# Fitting a nanobody to a DUF1659 protein

A tyrosine stands on a helix of the target, offering a binder both an aromatic face to pack against and a hydroxyl for hydrogen bonding. The target is a DUF1659 domain-containing protein from Tissierellia, possibly just one domain of it, and the binder is a nanobody. Every structure and binding effect described here is computed, not measured.

Target sequence: MAVIANQADSKLKLVFNAGLDEENKDIMKNKTFANVKPAVTNDNLYNLAVSMSDLQSYTLSKIVRYEEYQLSNEI

Starting nanobody: DVQLQASGGGSVQAGGSLRLSCVASQNIYEFDNMGWYRQVPGSQRERVALIFHYHAKYAGSVEGRFTISRDNAKNSIYLQMNNLKPEDSAVYYCRAFSDDGYWGQGTQVTVSS

Predicted starting complex, target first:
Amino acid sequence: MAVIANQADSKLKLVFNAGLDEENKDIMKNKTFANVKPAVTNDNLYNLAVSMSDLQSYTLSKIVRYEEYQLSNEI
Amino acid sequence: DVQLQASGGGSVQAGGSLRLSCVASQNIYEFDNMGWYRQVPGSQRERVALIFHYHAKYAGSVEGRFTISRDNAKNSIYLQMNNLKPEDSAVYYCRAFSDDGYWGQGTQVTVSS
């Protein structure tokens, strides 16, 4: 029995701070990009996230990469 | 429990400069986000300058005049305020944020015309 892991596309989640509510608590907004090719490096994703943050008024709070592996049994 | 201590406020004439400091009780590299907010009586606190790791963003009204910086070795952030205007008068608060957010005590900045 040979179980193999096939790497699926990654997801990139950006968490932004959209300001304060009436109680001075942070308002957080997420944006997720699917279909990130597995070969894209963490450095490239980080730099992309910072660049995307520079194009908008919300401040970047967190950068998260999700990796997915689909398991299968080789015949 | 994080303690943030802000200092460096005071009174200056328009066109002057001040440097605010904020010292944290624990290592600030544990916070992805730190920054400065300000508040005038009767208004909500507004964002002035925020730094994510080493990437700074500023409110439009202060861009080009204020500079935020971060010194992890001294557990401190700073706000260099140049070319101060009367509308910059406010209580300035430092903030650190990860999963939870922490506020410092305010320091008063007063700019006279």
């Amino acid at each position: 029995m040979a179980v193999i892991a096939n790497q699926a596309d990654s997801k990139l989640k950006l968490v932004f701070n959209a300001g304060l509510d009436e109680e001075n608590k942070d308002i957080m907004k997420n944006k997720t990009f699917a279909n990130v090719k597995p070969a894209v490096t963490n450095d490239n994703l980080y730099n992309l996230a910072v660049s995307m943050s520079d194009l908008q008024s919300y401040t970047l709070s967190k950068i998260v990469r999700y990796e997915e592996y689909q398991l299968s049994n080789e015949i | 429990d994080v303690q943030l201590q802000a200092s460096g406020g005071g009174s200056v004439q328009a066109g002057g400069s001040l440097r605010l400091s904020c010292v944290a009780s624990q290592n600030i590299y544990e916070f992805d986000n730190m920054g400065w907010y300000r508040q005038v009586p009767g208004s909500q606190r507004e964002r002035v300058a925020l730094i994510f790791h080493y990437h700074a963003k500023y409110a439009g009204s202060v861009e080009g005049r204020f500079t935020i910086s971060r010194d992890n070795a001294k557990n401190s952030i700073y706000l260099q305020m140049n070319n101060l205007k009367p509308e910059d008068s406010a209580v300035y608060y430092c903030r650190a944020f990860s999963d939870d957010g922490y506020w410092g005590q305010g320091t008063q900045v007063t700019v006279s015309s």

Residues are numbered sequentially along each chain, not by an antibody scheme. The tyrosine is target Y46, and the binder's CDR2 loop meets it with F52, H53 and H55. Binder N33, in CDR1, touches the target strand running from T59 to I63. From CDR3, R95 and D99 form salt bridges with target D26 and K62, while framework residues lie against target L20 and N24.

Each candidate is compared with the template, meaning the best design so far.

## 1. A56->P + F97->L

Adding A56->P + F97->L to the binder should make binding tighter. In CDR3, F97 packs against target D26 and M28, whereas the smaller leucine only grazes target N17 and D26. Binder N33 also shifts its hydrogen bonding from target S61 to the backbone of L60. Position 56 makes no lasting contact as either residue, though proline may stiffen CDR2. The contacts do not explain the gain, and both edits enter the template.

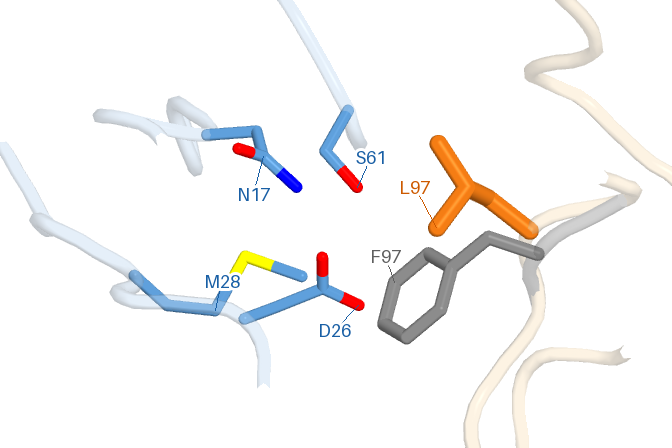
F97->L near target N17, D26, M28 and S61, with the old side chain gray, the new one orange and target residues blue. Each close-up shows one of several predicted models, with close polar atoms joined by dashes; a bond that most other predictions lack is treated as absent in the text.

## 2. F52->Q + R95->L

When F52->Q + R95->L is modeled, the complex is severely destabilized, and no reliable pose emerges. In the template, F52 lies against target Y46, L60, S61 and I63, a largely hydrophobic patch that probably suits a flexible, polar glutamine poorly. Leucine at 95 also cannot form the salt bridge to target D26. Either loss could matter.

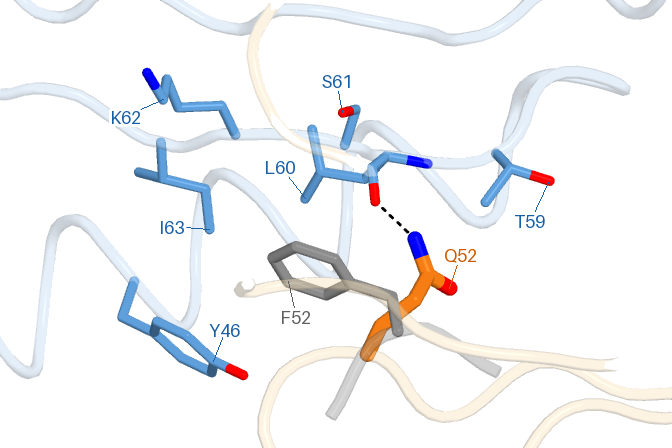
F52->Q beside target Y46, L60, S61 and I63.

## 3. L50->V + D99->N

For the L50->V + D99->N variant, predicted affinity holds about steady. Valine in CDR2 still packs against target T59, and asparagine in CDR3 replaces the salt bridge to target K62 with a hydrogen bond. Neither leucine's extra length nor the charge at 99 seems essential. The template stays as it is.

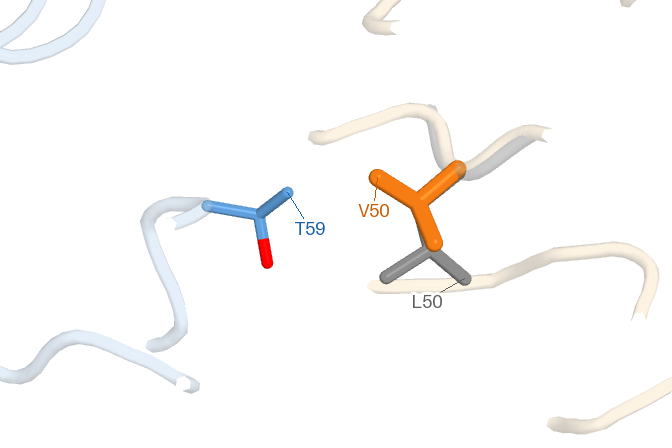
L50->V beside target T59.

## 4. H53->N + H55->Y

Adding H53->N + H55->Y should make binding much weaker, and the model cannot place the binder with confidence. Both histidines face the target helix: H53 packs against and hydrogen-bonds to target Y46, and H55 rests on target V50. Asparagine may miss the hydrogen-bond geometry, or tyrosine may crowd the helix, but this pair cannot tell us which.

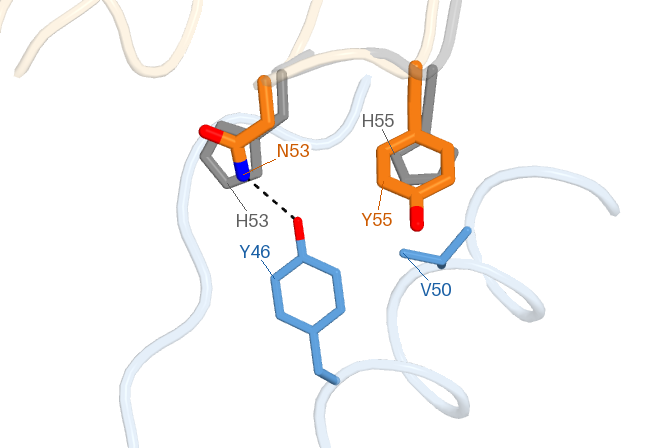
H53->N + H55->Y facing target Y46 and V50.

## 5. L50->F + F52->Y + R95->S

With L50->F + F52->Y + R95->S modeled, the complex is destabilized. Tyrosine at 52 keeps phenylalanine's partners, suggesting that another aromatic ring can occupy that patch. However, F50 only brushes target T59, and S95 is too short to hold target D26. New contacts from binder N33 to target T59 and L60, and from binder L97 to target N17, do not compensate.

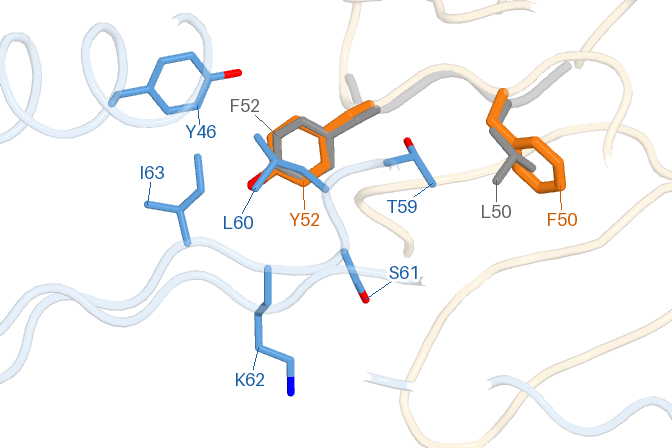
L50->F + F52->Y among target Y46, T59, L60, S61 and I63.

## 6. D32->N + H53->L

For the D32->N + H53->L variant, computed affinity falls sharply, leaving no trustworthy pose. Binder D32, in CDR1, has only glancing contact with target S61 and K62. Leucine at 53 is the likelier problem, because it has no polar atom on its side chain to hydrogen-bond with target Y46.

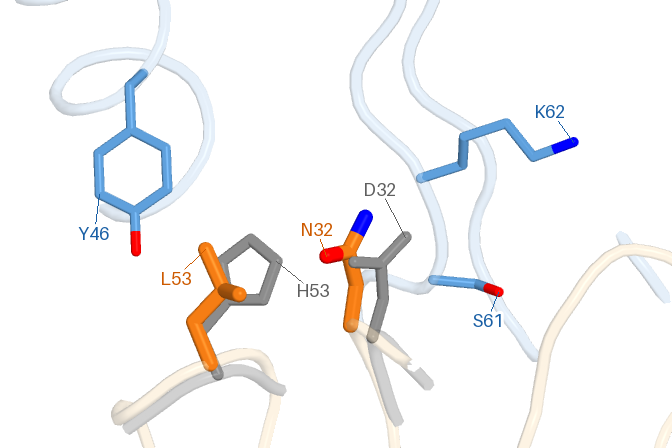
D32->N + H53->L near target Y46, S61 and K62.

## 7. N33->Q + R95->F

Adding N33->Q + R95->F should leave binding about the same. N33 bonds only to the backbone of target L60. The longer glutamine also bonds to target N17 and the T59 backbone, and packs along the strand. Phenylalanine at 95 leans on target D26 in place of the salt bridge, and binder D32 takes over target K62 from D99.

The bridge at 95 therefore looks dispensable in this setting, perhaps because the other contacts offset its loss. The template is unchanged.

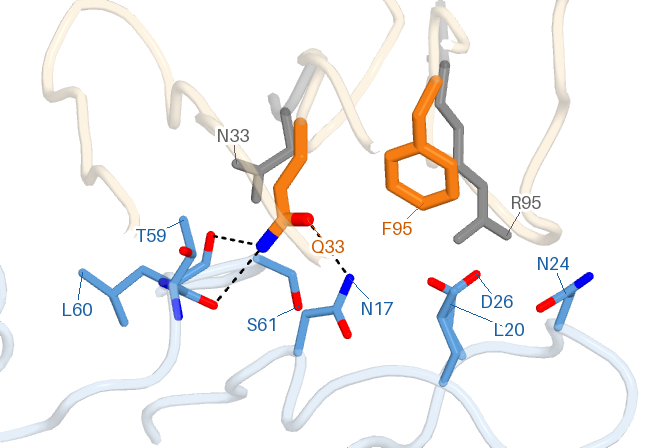
N33->Q + R95->F near target N17, D26, T59, L60 and S61.

## 8. D32->N + N33->T + H53->D

When D32->N + N33->T + H53->D is modeled, the complex is essentially unaffected, so the template remains. N32 still skims target S61, and T33 preserves the bond to the target L60 backbone. Aspartate at 53 gives up histidine's packing but keeps a hydrogen bond to target Y46, suggesting that the bond matters more than the ring. Since D32->N is tolerated here, suspicion in candidate 6 falls further on H53->L.

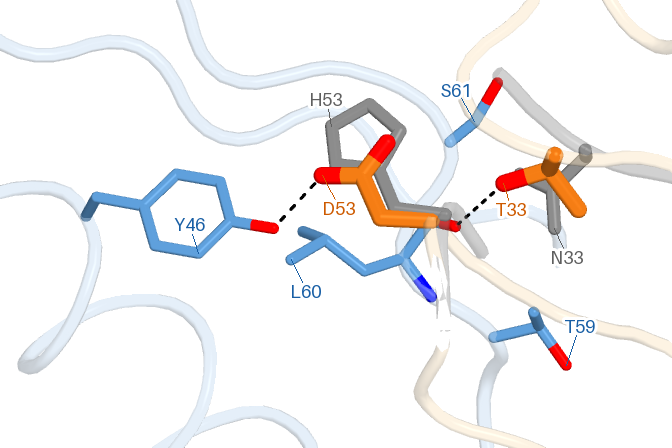
N33->T + H53->D near target Y46, T59, L60 and S61.

## 9. D32->L + N33->S

For the D32->L + N33->S variant, predicted affinity declines. Serine keeps the backbone bond to target L60, but leucine loses position 32's light contact with the strand, and binder D99 loses its bridge to target K62. A hydrophobic side chain may be a poor neighbor for that lysine. Gains elsewhere, including a bond from binder W103 to the target N24 backbone, fall short.

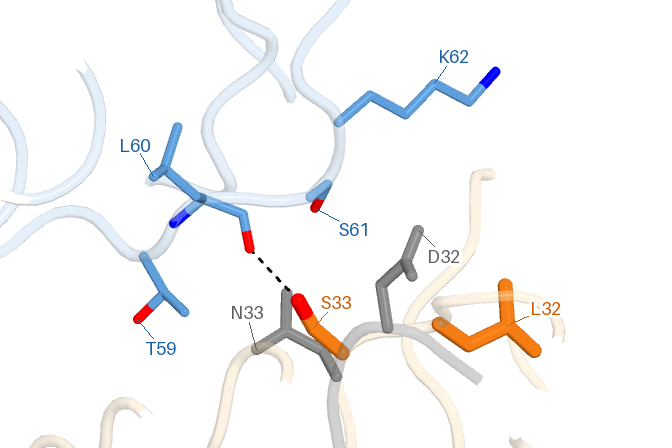
D32->L + N33->S along target T59, L60, S61 and K62.

## 10. N33->S + L50->R

Adding N33->S + L50->R should weaken binding. This time serine loses the bond to target L60 and makes only faint contact. Arginine still packs on target T59 and reaches target S53, but binder K57 loses its own bond to that serine's side chain. The new hydrogen bond thus replaces an existing one, and it may bring two positive charges uncomfortably close.

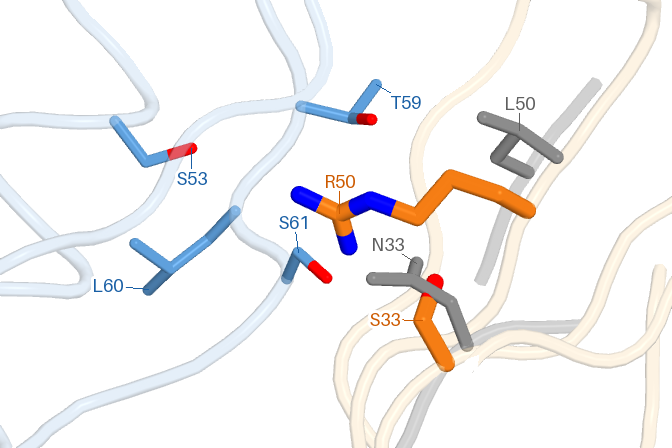
N33->S + L50->R near target S53, T59, L60 and S61.

## 11. H53->F + L97->N

Modeling H53->F + L97->N gives a less stable complex. Phenylalanine keeps the packing against target Y46 but loses the hydrogen bond, the reverse of what aspartate does. Asparagine at 97 turns a marginal contact into a hydrogen bond with target D26, and binder Q44 gains contact with target E22. The result fits a preference for hydrogen bonding at 53, although L97->N could share the cost.

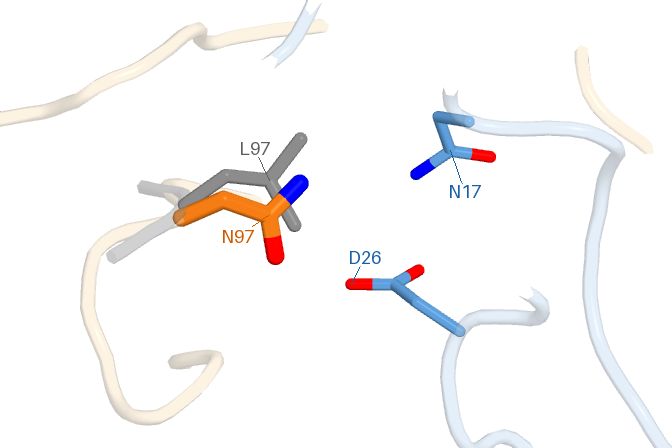
L97->N beside target N17 and D26.

## 12. L50->I + K57->R + R95->D

For the L50->I + K57->R + R95->D variant, modeled affinity drops steeply, and the pose becomes uncertain. In the template, binder K57 bonds to the backbone of target S53, Q56 and Y58, where the helix gives way to a loop. Lysine's compact ammonium group suits such a cluster of carbonyls, and arginine's broad, flat tip may not. Aspartate at 95 would also face the like-charged target D26. Isoleucine beside target T59 is the mildest change chemically, but no edit is isolated.

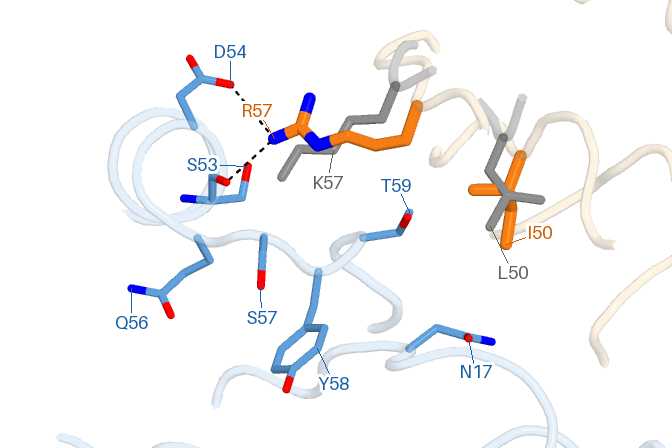
L50->I + K57->R near target S53, Q56, Y58 and T59.

## 13. F52->V + K57->S + R95->N

Adding F52->V + K57->S + R95->N should make binding far weaker, with no dependable pose. All three side chains shrink. Valine probably cannot span the patch between target Y46 and I63, serine lacks lysine's reach to the target backbone, and asparagine cannot form a salt bridge with target D26. Their separate costs are unknown.

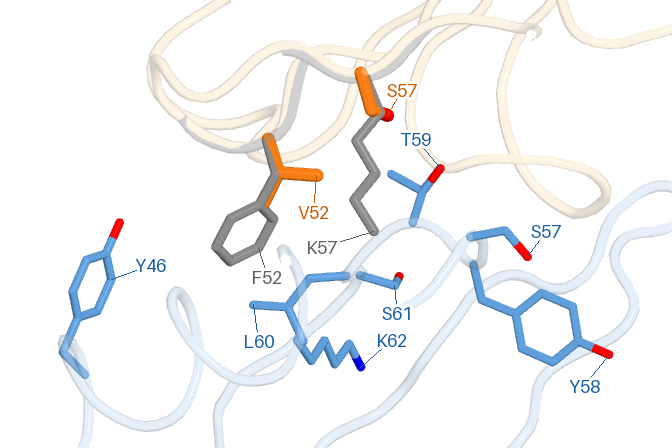
F52->V + K57->S near target Y46, Y58, L60 and S61, with the variant laid onto the template's pose.

## 14. N33->D + L50->P

When N33->D + L50->P is modeled, the complex is stabilized. Aspartate leaves the target L60 backbone to pack against and hydrogen-bond with target S61, whose hydroxyl is a natural partner for a carboxylate. Proline maintains the packing on target T59. Binder R45 also gains contact with target L20, and binder L97 with target M28. The pair shares the credit and joins the template.

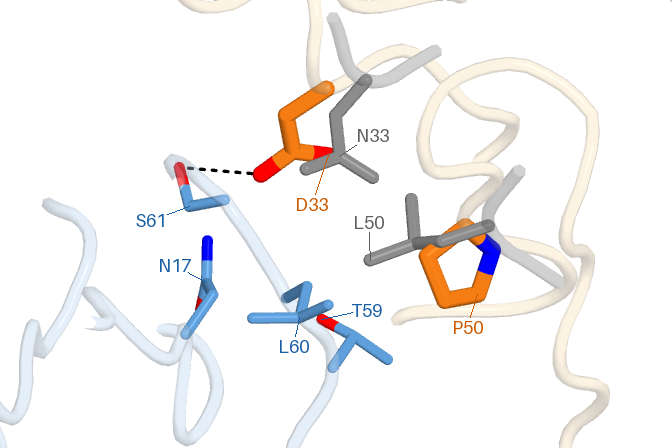
N33->D + L50->P near target N17, T59, L60 and S61.

## 15. D32->N + D33->K + P50->L

For the D32->N + D33->K + P50->L variant, predicted affinity declines sharply. Locally, little looks amiss: N32 skims the strand as before, K33 bonds to target T59 and S61, and L50 packs on target T59. In the binder's framework, however, R45 loses target L20, and R47 loses target G19 and T59. The edits also turn an acidic stretch of CDR1 positive near target K62, which may repel it.

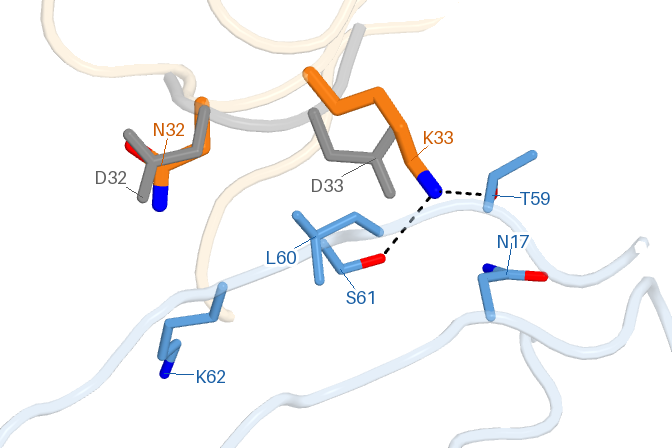
D32->N + D33->K near target N17, T59, S61 and K62.

## 16. D32->H + D33->Q + H55->V

Adding D32->H + D33->Q + H55->V should loosen binding. Glutamine trades target S61 for hydrogen bonds to target N17, T59 and the L60 backbone. H32 only grazes target S61, and valine at 55 keeps the packing on target V50. Despite glutamine's wider network, both CDR1 acids are gone, and their charge may be what is missed.

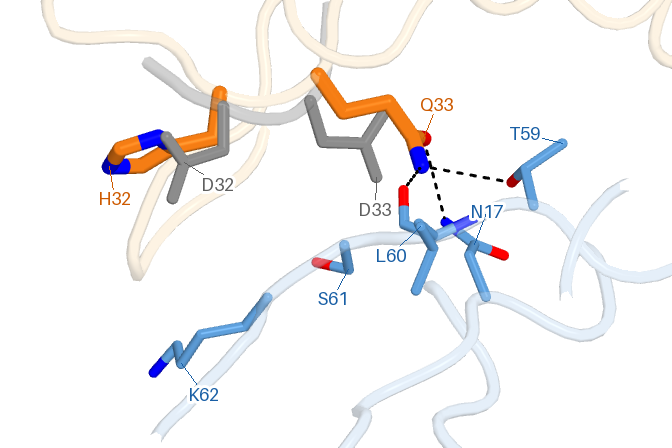
D32->H + D33->Q near target N17, T59, L60, S61 and K62.

## 17. I28->L + P50->L + H53->D

With I28->L + P50->L + H53->D modeled, the complex is more stable. The restored leucine at 50 packs on target N17 as well as T59, and D53 holds the hydrogen bond to target Y46 without histidine's packing. Position 28, in CDR1, has no persistent target contact before or after.

Binder D32 now forms a salt bridge with target K62, and D33 adds a bond to target N17, while framework residues Q44, R45 and R47 lose some contacts. No single edit can claim the gain, and all three enter the template.

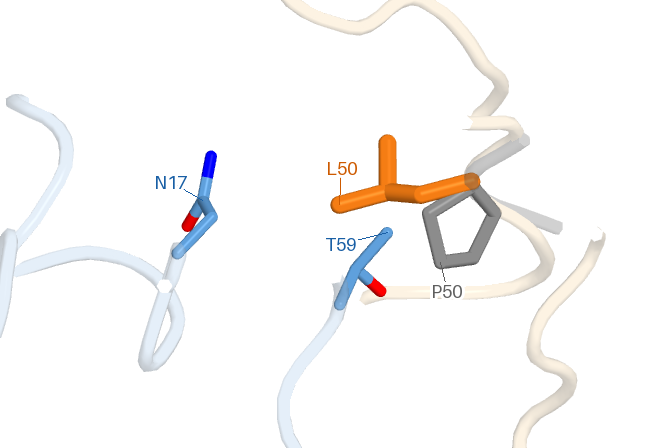
P50->L beside target N17 and T59.

## 18. E30->S + D33->K + Y54->S

For the E30->S + D33->K + Y54->S variant, expected affinity falls heavily, and the model finds no convincing pose. Binder E30 and Y54 have no stable target contacts, though they may support their loops. D33 bonds to target N17 and S61 but sits near the like-charged target D26, so lysine might look attractive there. Yet both candidates carrying K33 fare much worse, which suggests that the local hydrogen-bond geometry or the nearby target K62 matters more.

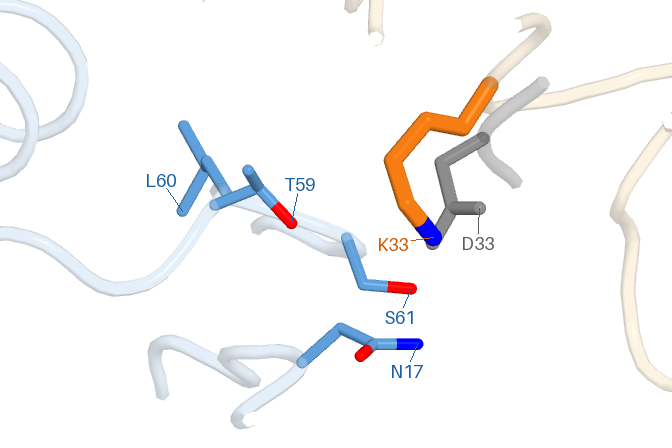
D33->K near target N17, T59, L60 and S61.

## 19. L50->A + F52->T + R95->Y

Adding L50->A + F52->T + R95->Y should weaken binding greatly, leaving the binder's position unresolved. Alanine offers little surface to target N17 and T59, threonine removes the ring from the Y46 patch, and tyrosine forfeits the bridge to target D26. Because a similar ring at 95 is tolerated in candidate 7, lost CDR2 packing is the more plausible cause.

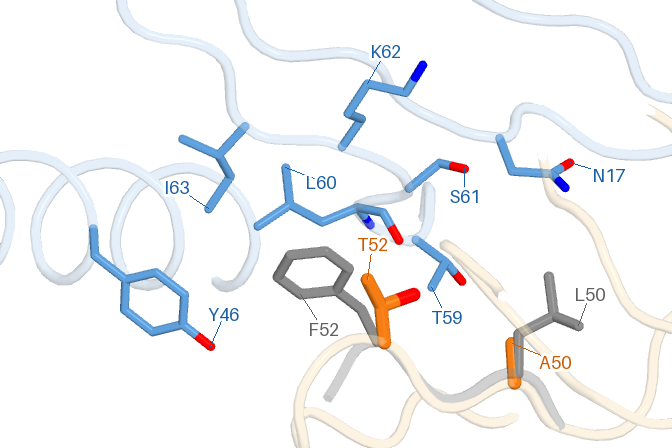
L50->A + F52->T near target N17, Y46, T59, L60 and I63, with the variant laid onto the template's pose.

## What the predictions favor

The best design is candidate 17, which differs from the start by I28->L + N33->D + H53->D + A56->P + F97->L. It is predicted to bind far better than the starting nanobody, although its modeled interface is only moderately confident.

Final sequence: DVQLQASGGGSVQAGGSLRLSCVASQNLYEFDDMGWYRQVPGSQRERVALIFDYHPKYAGSVEGRFTISRDNAKNSIYLQMNNLKPEDSAVYYCRALSDDGYWGQGTQVTVSS

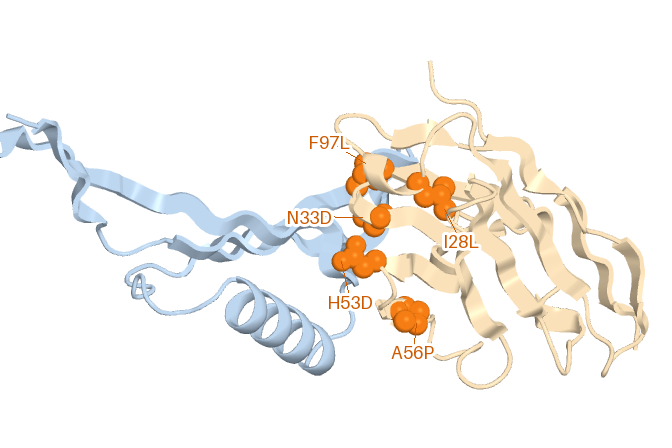
The whole final complex, with the target pale blue, the binder pale orange and side chains that differ from the start as orange spheres.

Every candidate combines edits, so these preferences are inferences. CDR2 appears to carry the interface. The predictions favor phenylalanine at binder position 52 against target Y46, L60 and I63, and lysine at 57 against the backbone of target S53, Q56 and Y58. They favor aspartate or histidine at 53 to hydrogen-bond with target Y46, and a modest nonpolar residue such as leucine or proline at 50 over target T59.

In CDR1, they favor aspartates at 32 and 33, facing target K62, S61 and N17. The best design also keeps binder R95 paired with target D26, L97 against target D26 and M28, and framework Y37 and W103 on target L20. The charges at 95 and 99 seem negotiable.

The predictions argue against a nonaromatic residue at 52, replacing K57, a purely hydrophobic side chain at 53, a bulky one at 50, and lysine at 33. Extra hydrogen bonds elsewhere do not reliably make up for those changes.